# Editing a nanobody against a GIY-YIG domain protein

The target was a putative SegE-like endonuclease from Gammaproteobacteria, containing a GIY-YIG domain, and the sequence used may be just one domain of it.

Target: MEAWQYNEDWSEEELTNGSYVGFVYLFQFEDNTSYIGSKQMYKRVKDIKKLKDSSIENGWREYSSSSKIVNSKIQEGLNYTRTILWAFPTMKETLFVETALIINEGLKTGNLNLAVMHKARLPSGKDAVRIRGILQSLYEILN

Starting nanobody: DVQLQASGGGSVQAGGSLRLSCVASQNIFDNAYSGWYRQVPGSQRERVALIYDDSTAYAGSVEGRFTISRDNAKNSIYLQMNNLKPEDSAVYYCRAITAGAYWGQGTQVTVSS

The site combined helical residues, including Glu14, Ile48, Lys49, Lys126 and Arg130, with loop residues such as Ser19, Tyr20 and Pro89. Numbering runs sequentially along each chain rather than following an antibody scheme. Every structure and binding outcome here was computed, not measured.

Each mutant was built on, and compared with, the working design, meaning the best nanobody so far.

## 1. N31Y/L50M

N31Y/L50M left predicted binding about the same and was not kept. In CDR1, Tyr31 rested against the target's Lys126, as asparagine had. In CDR2, Met50 packed against the target's Ile48, which leucine had only grazed, without any clear benefit.

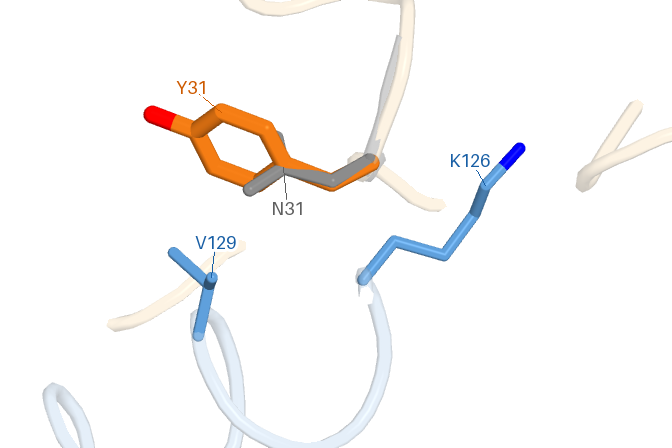
N31Y near Lys126 and Val129, with the old side chain gray, the new one orange and target residues blue. These views use one predicted model apiece and draw its polar contacts as dashes; the description keeps to bonds found in a majority of the models.

## 2. A99V

With A99V, the modelled interaction hardly changed, so alanine stayed. Both side chains at this CDR3 position lay against the target's helical Gly133 and Ile134. Valine's extra methyl groups apparently fitted but found no new partner.

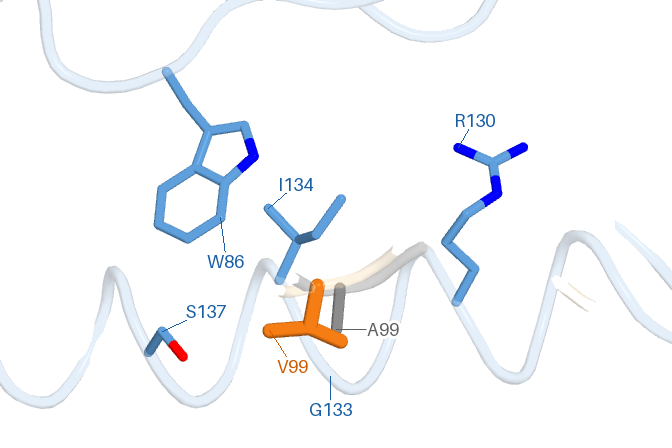
A99V near Arg130, Gly133 and Ile134.

## 3. Y52M/R95S

Y52M/R95S came out far behind in the prediction. The binder's Tyr52 (CDR2) had hydrogen-bonded to target Asp127 and Arg130, while its Arg95 (CDR3) had formed a salt bridge with Glu14 and hydrogen bonds with Ser19 and Tyr20. Removing both polar groups may have cost too much, but the mutant could not be placed reliably.

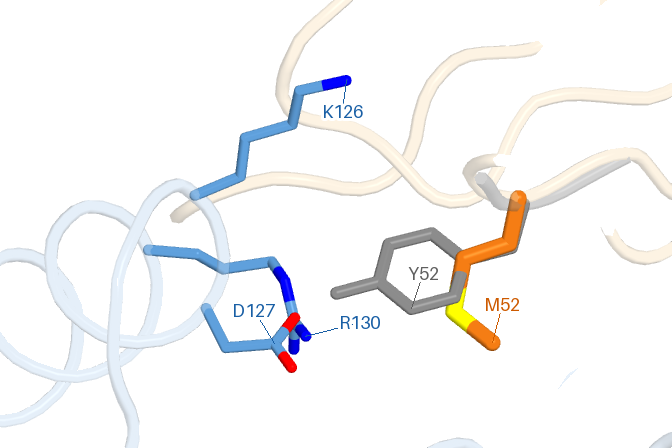
Y52M near Lys126, Asp127 and Arg130.

## 4. D30A/Y52D

D30A/Y52D was predicted to strengthen binding and became the working design. Ala30 in CDR1 gave up aspartate's salt bridge and backbone hydrogen bond to the target's Lys126. Asp52 took over the salt bridge, in place of tyrosine's hydrogen bonds.

The binder's Asp53 also packed against that lysine, and its Arg70 no longer sat near it. Better-placed negative charge and less repulsion could explain the gain, though neither edit was tested alone.

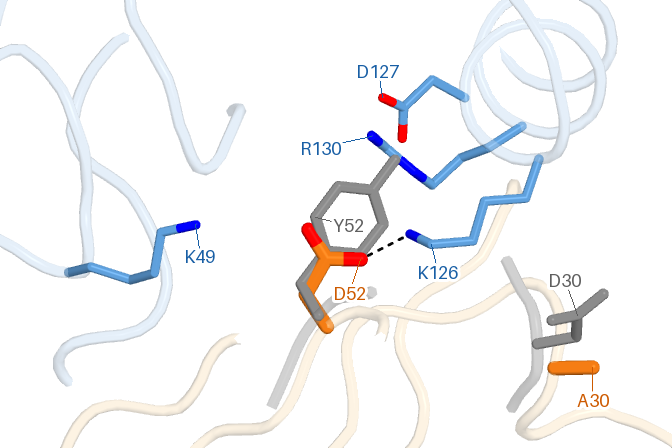
Y52D and D30A near Lys49, Lys126, Asp127 and Arg130.

## 5. A101L

The modelled interaction got stronger with A101L, which was carried forward. This CDR3 alanine had scarcely reached the target's Glu14 and Tyr20. Leucine packed against Asp9, Trp10 and Glu14, probably filling unused space with nonpolar surface. The binder's Trp103 also gained a hydrogen bond to Glu14, while its Tyr33 shifted from Arg130 toward Ile48.

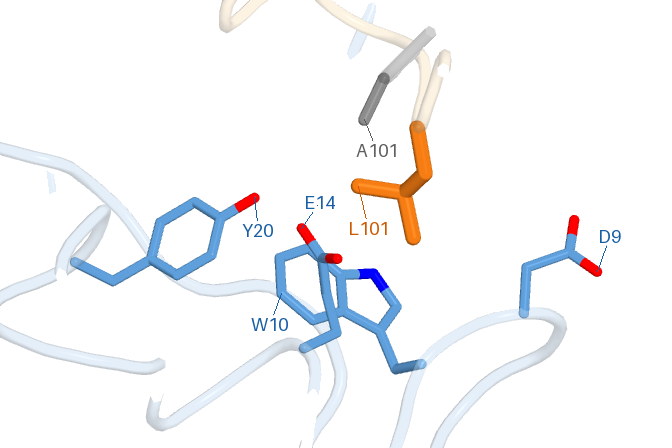
A101L near Asp9, Trp10, Glu14 and Tyr20.

## 6. Y33F/D52A

Y33F/D52A was expected to hurt binding and was dropped. Phe33 in CDR1 preserved tyrosine's packing against target Ile48 and Pro89, but Ala52 lost the salt bridge to Lys126. The binder's Arg47 and Trp103 also lost hydrogen bonds. The missing charge may have contributed, although its effect could not be separated from that of the missing hydroxyl.

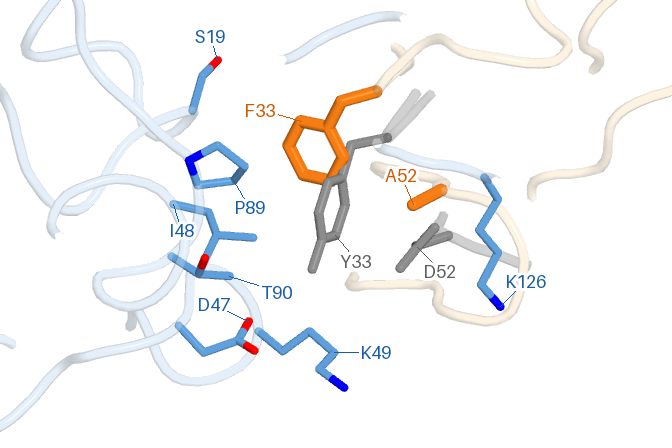
Y33F and D52A near Ile48, Lys49, Pro89 and Lys126.

## 7. S55N/R95S

S55N/R95S was expected to be a weaker binder. Asn55 in CDR2 still touched the target's Lys49 but lacked serine's hydrogen bond to it. Ser95 made no lasting contact where arginine had paired with Glu14. New packing by the binder's Ile97 and Trp103 apparently failed to offset these losses.

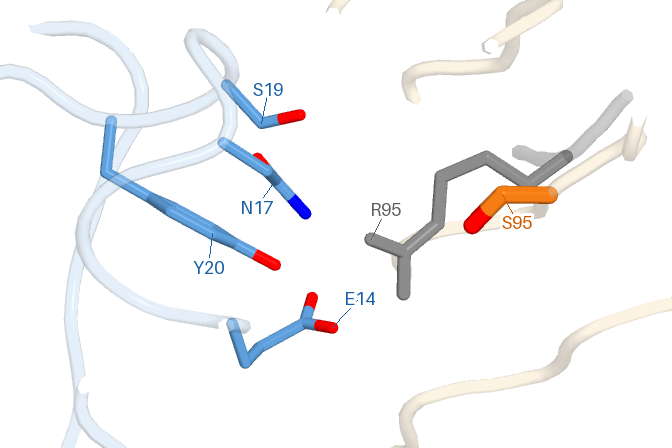
R95S near Glu14, Asn17, Ser19 and Tyr20.

## 8. I97N

I97N came out behind in the prediction. The CDR3 isoleucine had packed against the target's Ser19, whereas asparagine hydrogen-bonded to Tyr20. An amide must shed water to enter an interface, and the new bond may not have repaid that cost plus the lost packing.

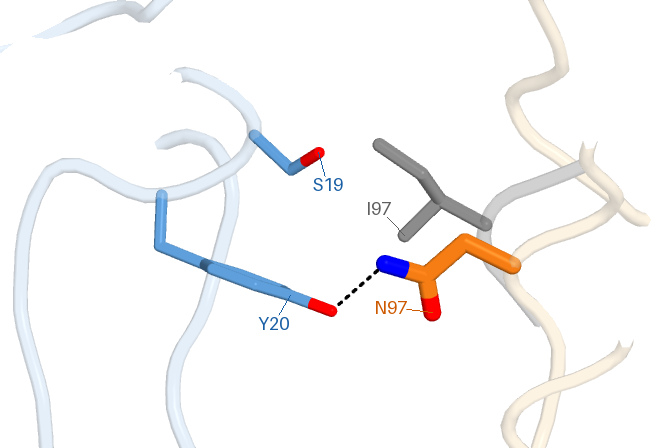
I97N near Ser19 and Tyr20.

## 9. R95L/A99M

R95L/A99M was predicted to weaken binding sharply. Leucine could not reproduce arginine's salt bridge to the target's Glu14, and methionine added bulk where alanine had lain against Gly133 and Ile134. Lost charge and crowding were both plausible causes, but no trustworthy pose emerged to distinguish them.

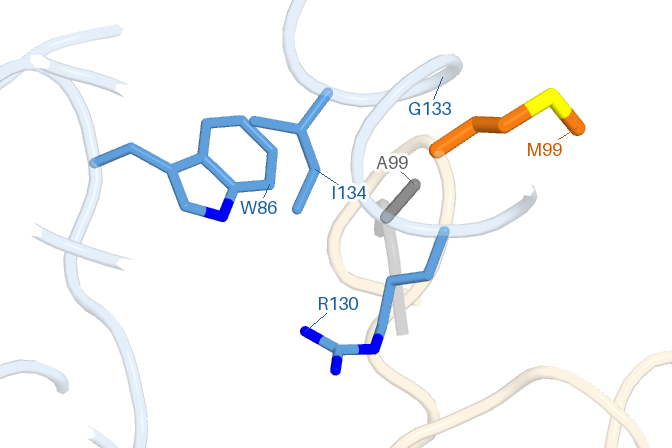
A99M near Trp86, Arg130, Gly133 and Ile134.

## 10. A32K/A99V

A32K/A99V finished about level in the prediction and was not adopted. Position 32 in CDR1 went from brushing the target's Lys126 to brushing Thr90, and Val99 lost alanine's contact with Gly133 and Ile134. The binder's Asp52 lost its salt bridge, while its Tyr33, Leu50 and Thr98 gained contacts, which perhaps compensated.

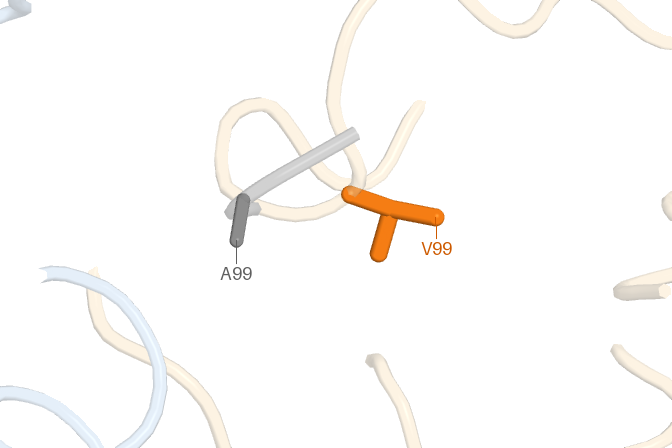
A99V, with the old binder laid onto the new pose and no target residue close enough to draw.

## 11. Y33E/T98V

The modelled interaction got much weaker with Y33E/T98V, and the binding geometry was uncertain. Glutamate replaced a ring that had packed against target Ile48 and Pro89, nonpolar partners poorly suited to a charge. That seemed the likelier cause, since Thr98 in CDR3 had only skimmed the target's Arg130 and Ile134, but neither edit was isolated.

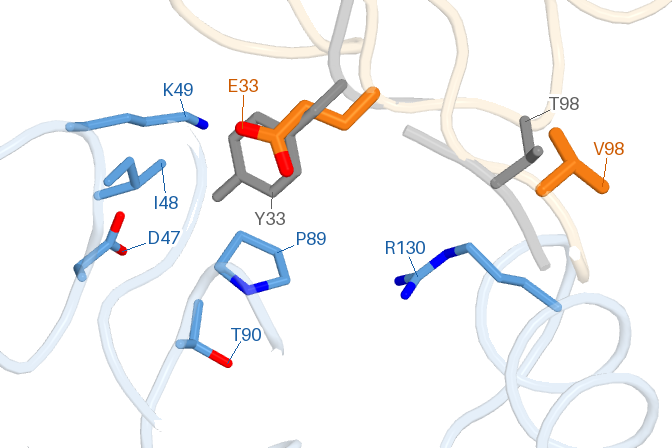
Y33E and T98V near Ile48, Pro89 and Arg130.

## 12. N31D

N31D made no real difference to predicted binding, so asparagine stayed. Aspartate packed against the target's Lys126 just as before, without forming a salt bridge. Merely putting an acid near a lysine was apparently not enough.

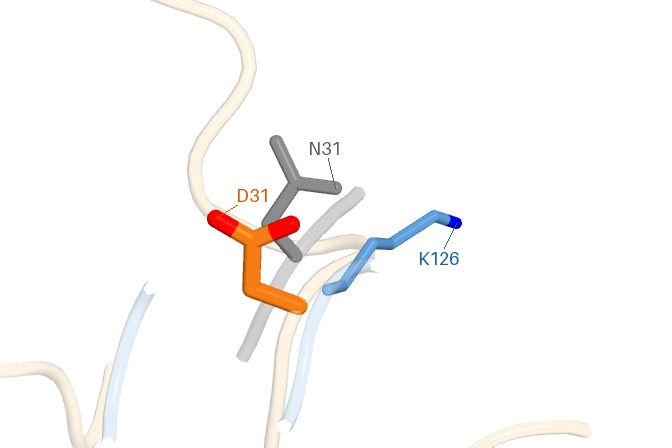
N31D beside Lys126.

## 13. D52Y/L101P

D52Y/L101P roughly tied with the working design in the prediction and was not kept. Tyr52 lost the salt bridge to the target's Lys126 and only grazed Asp127. Pro101 retained leucine's packing on Asp9, Trp10 and Glu14. New contacts from the binder's Tyr33 and Leu50 may have covered the loss.

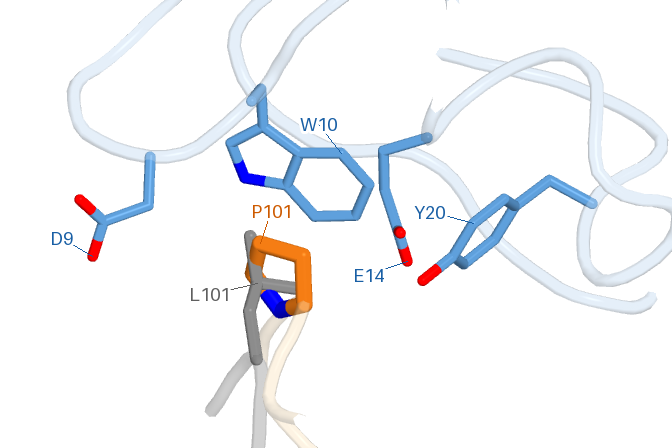
L101P near Asp9, Trp10, Glu14 and Tyr20.

## 14. R95K

R95K was expected neither to help nor to hurt, and arginine stayed. Lysine preserved the salt bridge to the target's Glu14, suggesting that either long, positive side chain could serve. The binder's Asp52 also gained a salt bridge to Lys49, with no net advantage.

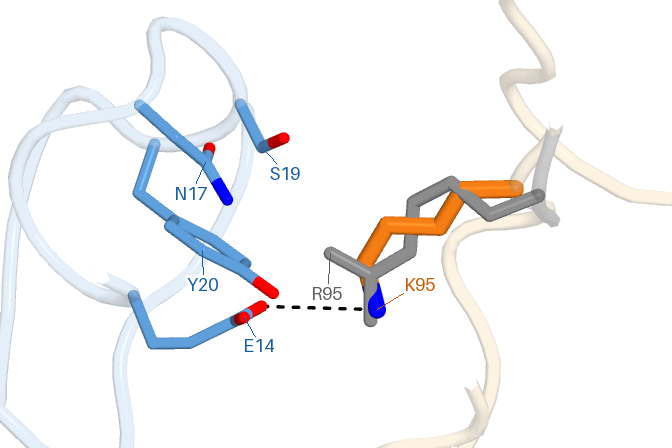
R95K near Glu14, Asn17, Ser19 and Tyr20.

## 15. R95M/I97M

Predicted binding held about steady with R95M/I97M, leaving the working design unchanged. Met95 lost the salt bridge to the target's Glu14 and made only glancing contact with Ser19 and Tyr20. Met97 moved off Ser19 to pack against Trp10, Tyr20 and Trp86. Methionine suits aromatic neighbors, so this may have offset both that lost bridge and the one from the binder's Asp52 to Lys126.

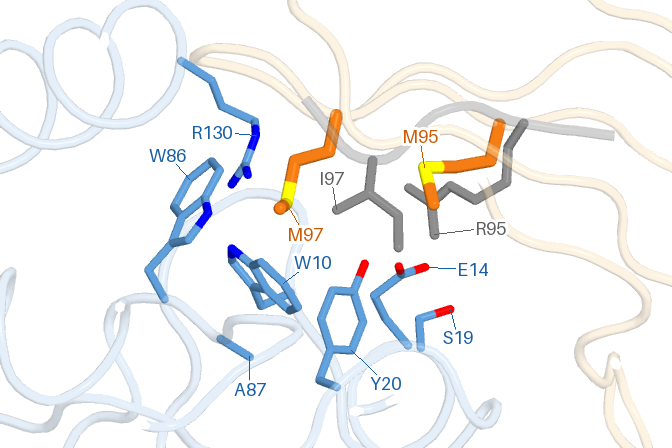
I97M and R95M near Trp10, Glu14, Ser19, Tyr20 and Trp86.

## 16. S55D/T98F

S55D/T98F came out ahead in the prediction and became the working design. Asp55 replaced serine's hydrogen bond to the target's Lys49 with a salt bridge, and the binder's Asp52 paired with that lysine too. Phe98 packed against target Val129 and Arg130, on a helix that threonine had hardly reached. Both charge pairing and broader packing could have contributed.

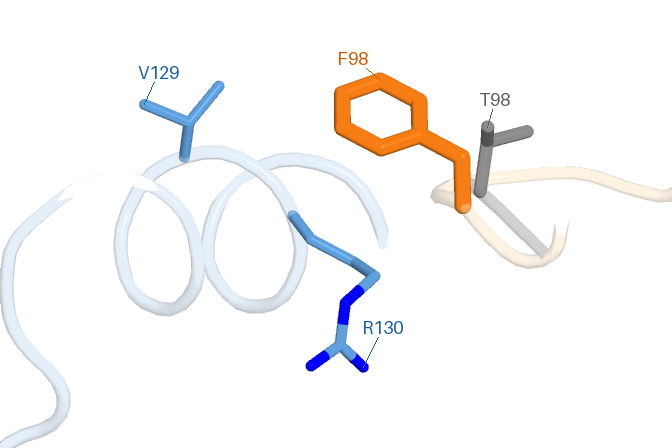
T98F beside Val129 and Arg130.

## 17. Y33R/A99I

Y33R/A99I was expected to be a far weaker binder. Arg33 kept tyrosine's contacts with target Ile48 and Pro89 but lost Arg130, while Ile99 touched Arg130 as well as Gly133. The binder's Asp52 lost its bridge to Lys49, and its Arg47 and Arg95 lost hydrogen bonds. Positive charge near a basic patch, or crowding by isoleucine, may have disturbed the fit.

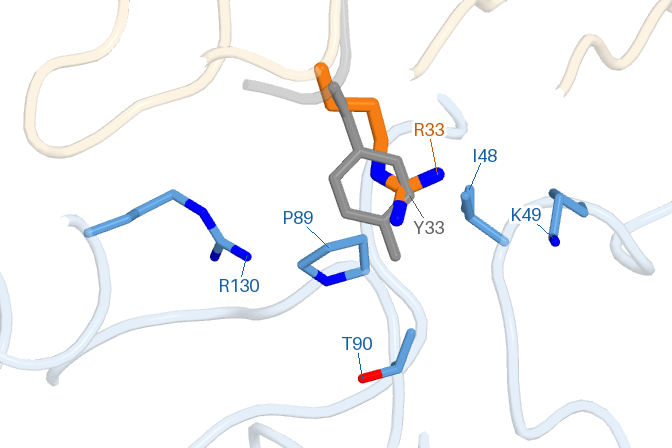
Y33R near Ile48, Lys49, Pro89 and Arg130.

## 18. I97F

The modelled interaction got much weaker with I97F. Phenylalanine stayed against the target's Ser19 but exchanged Pro89 for Tyr20. The binder's Arg95 lost its hydrogen bond to Ser19, and its Phe98 came off Arg130. The rigid ring may have displaced its CDR3 neighbors.

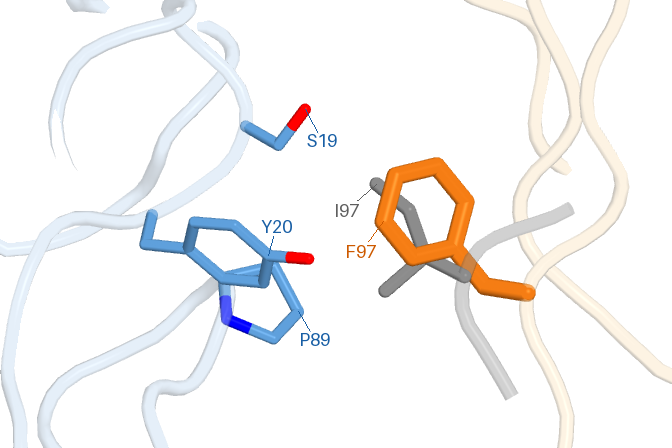
I97F near Ser19, Tyr20 and Pro89.

## What the target wants from a binder

The best design was mutant 16, carrying D30A/Y52D/S55D/T98F/A101L. It came out far ahead of the starting nanobody in the prediction, with a confidently modelled interface.

Final nanobody: DVQLQASGGGSVQAGGSLRLSCVASQNIFANAYSGWYRQVPGSQRERVALIDDDDTAYAGSVEGRFTISRDNAKNSIYLQMNNLKPEDSAVYYCRAIFAGLYWGQGTQVTVSS

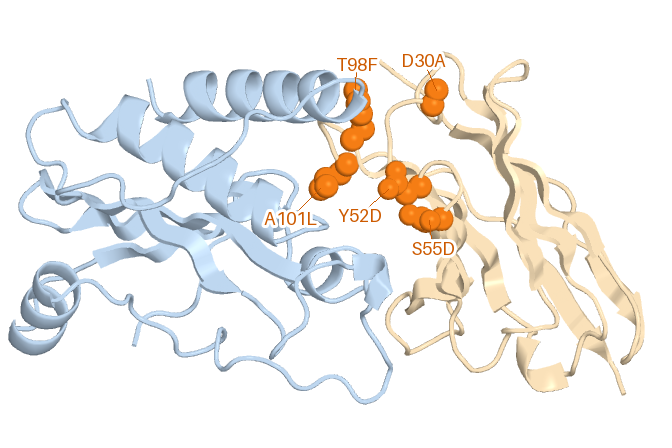
The whole final complex, with the target pale blue, the binder pale orange and side chains that differ from the start as orange spheres.

The predictions favored an acidic CDR2, with Asp52, Asp53 and Asp55 facing the target's Lys49 and Lys126. Placement seemed to matter, since an acid at binder position 31 added nothing. The target's Glu14 was best met by arginine or lysine at position 95, and losing that charge was tolerated only in the double methionine mutant.

They also favored nonpolar packing: Tyr33 against target Ile48 and Pro89, Ile97 against Ser19 and Pro89, Phe98 against Val129 and Arg130, and Leu101 against Asp9, Trp10 and Glu14. Framework residues Tyr37, Gln44, Arg47 and Trp103 supplied hydrogen bonds but were never varied.

The clearest edits to avoid were asparagine and phenylalanine at binder position 97. Charges at 33 and side chains larger than valine at 99 also fared badly, though only in double mutants, so the predictions leaned toward keeping tyrosine at 33 and a small residue at 99.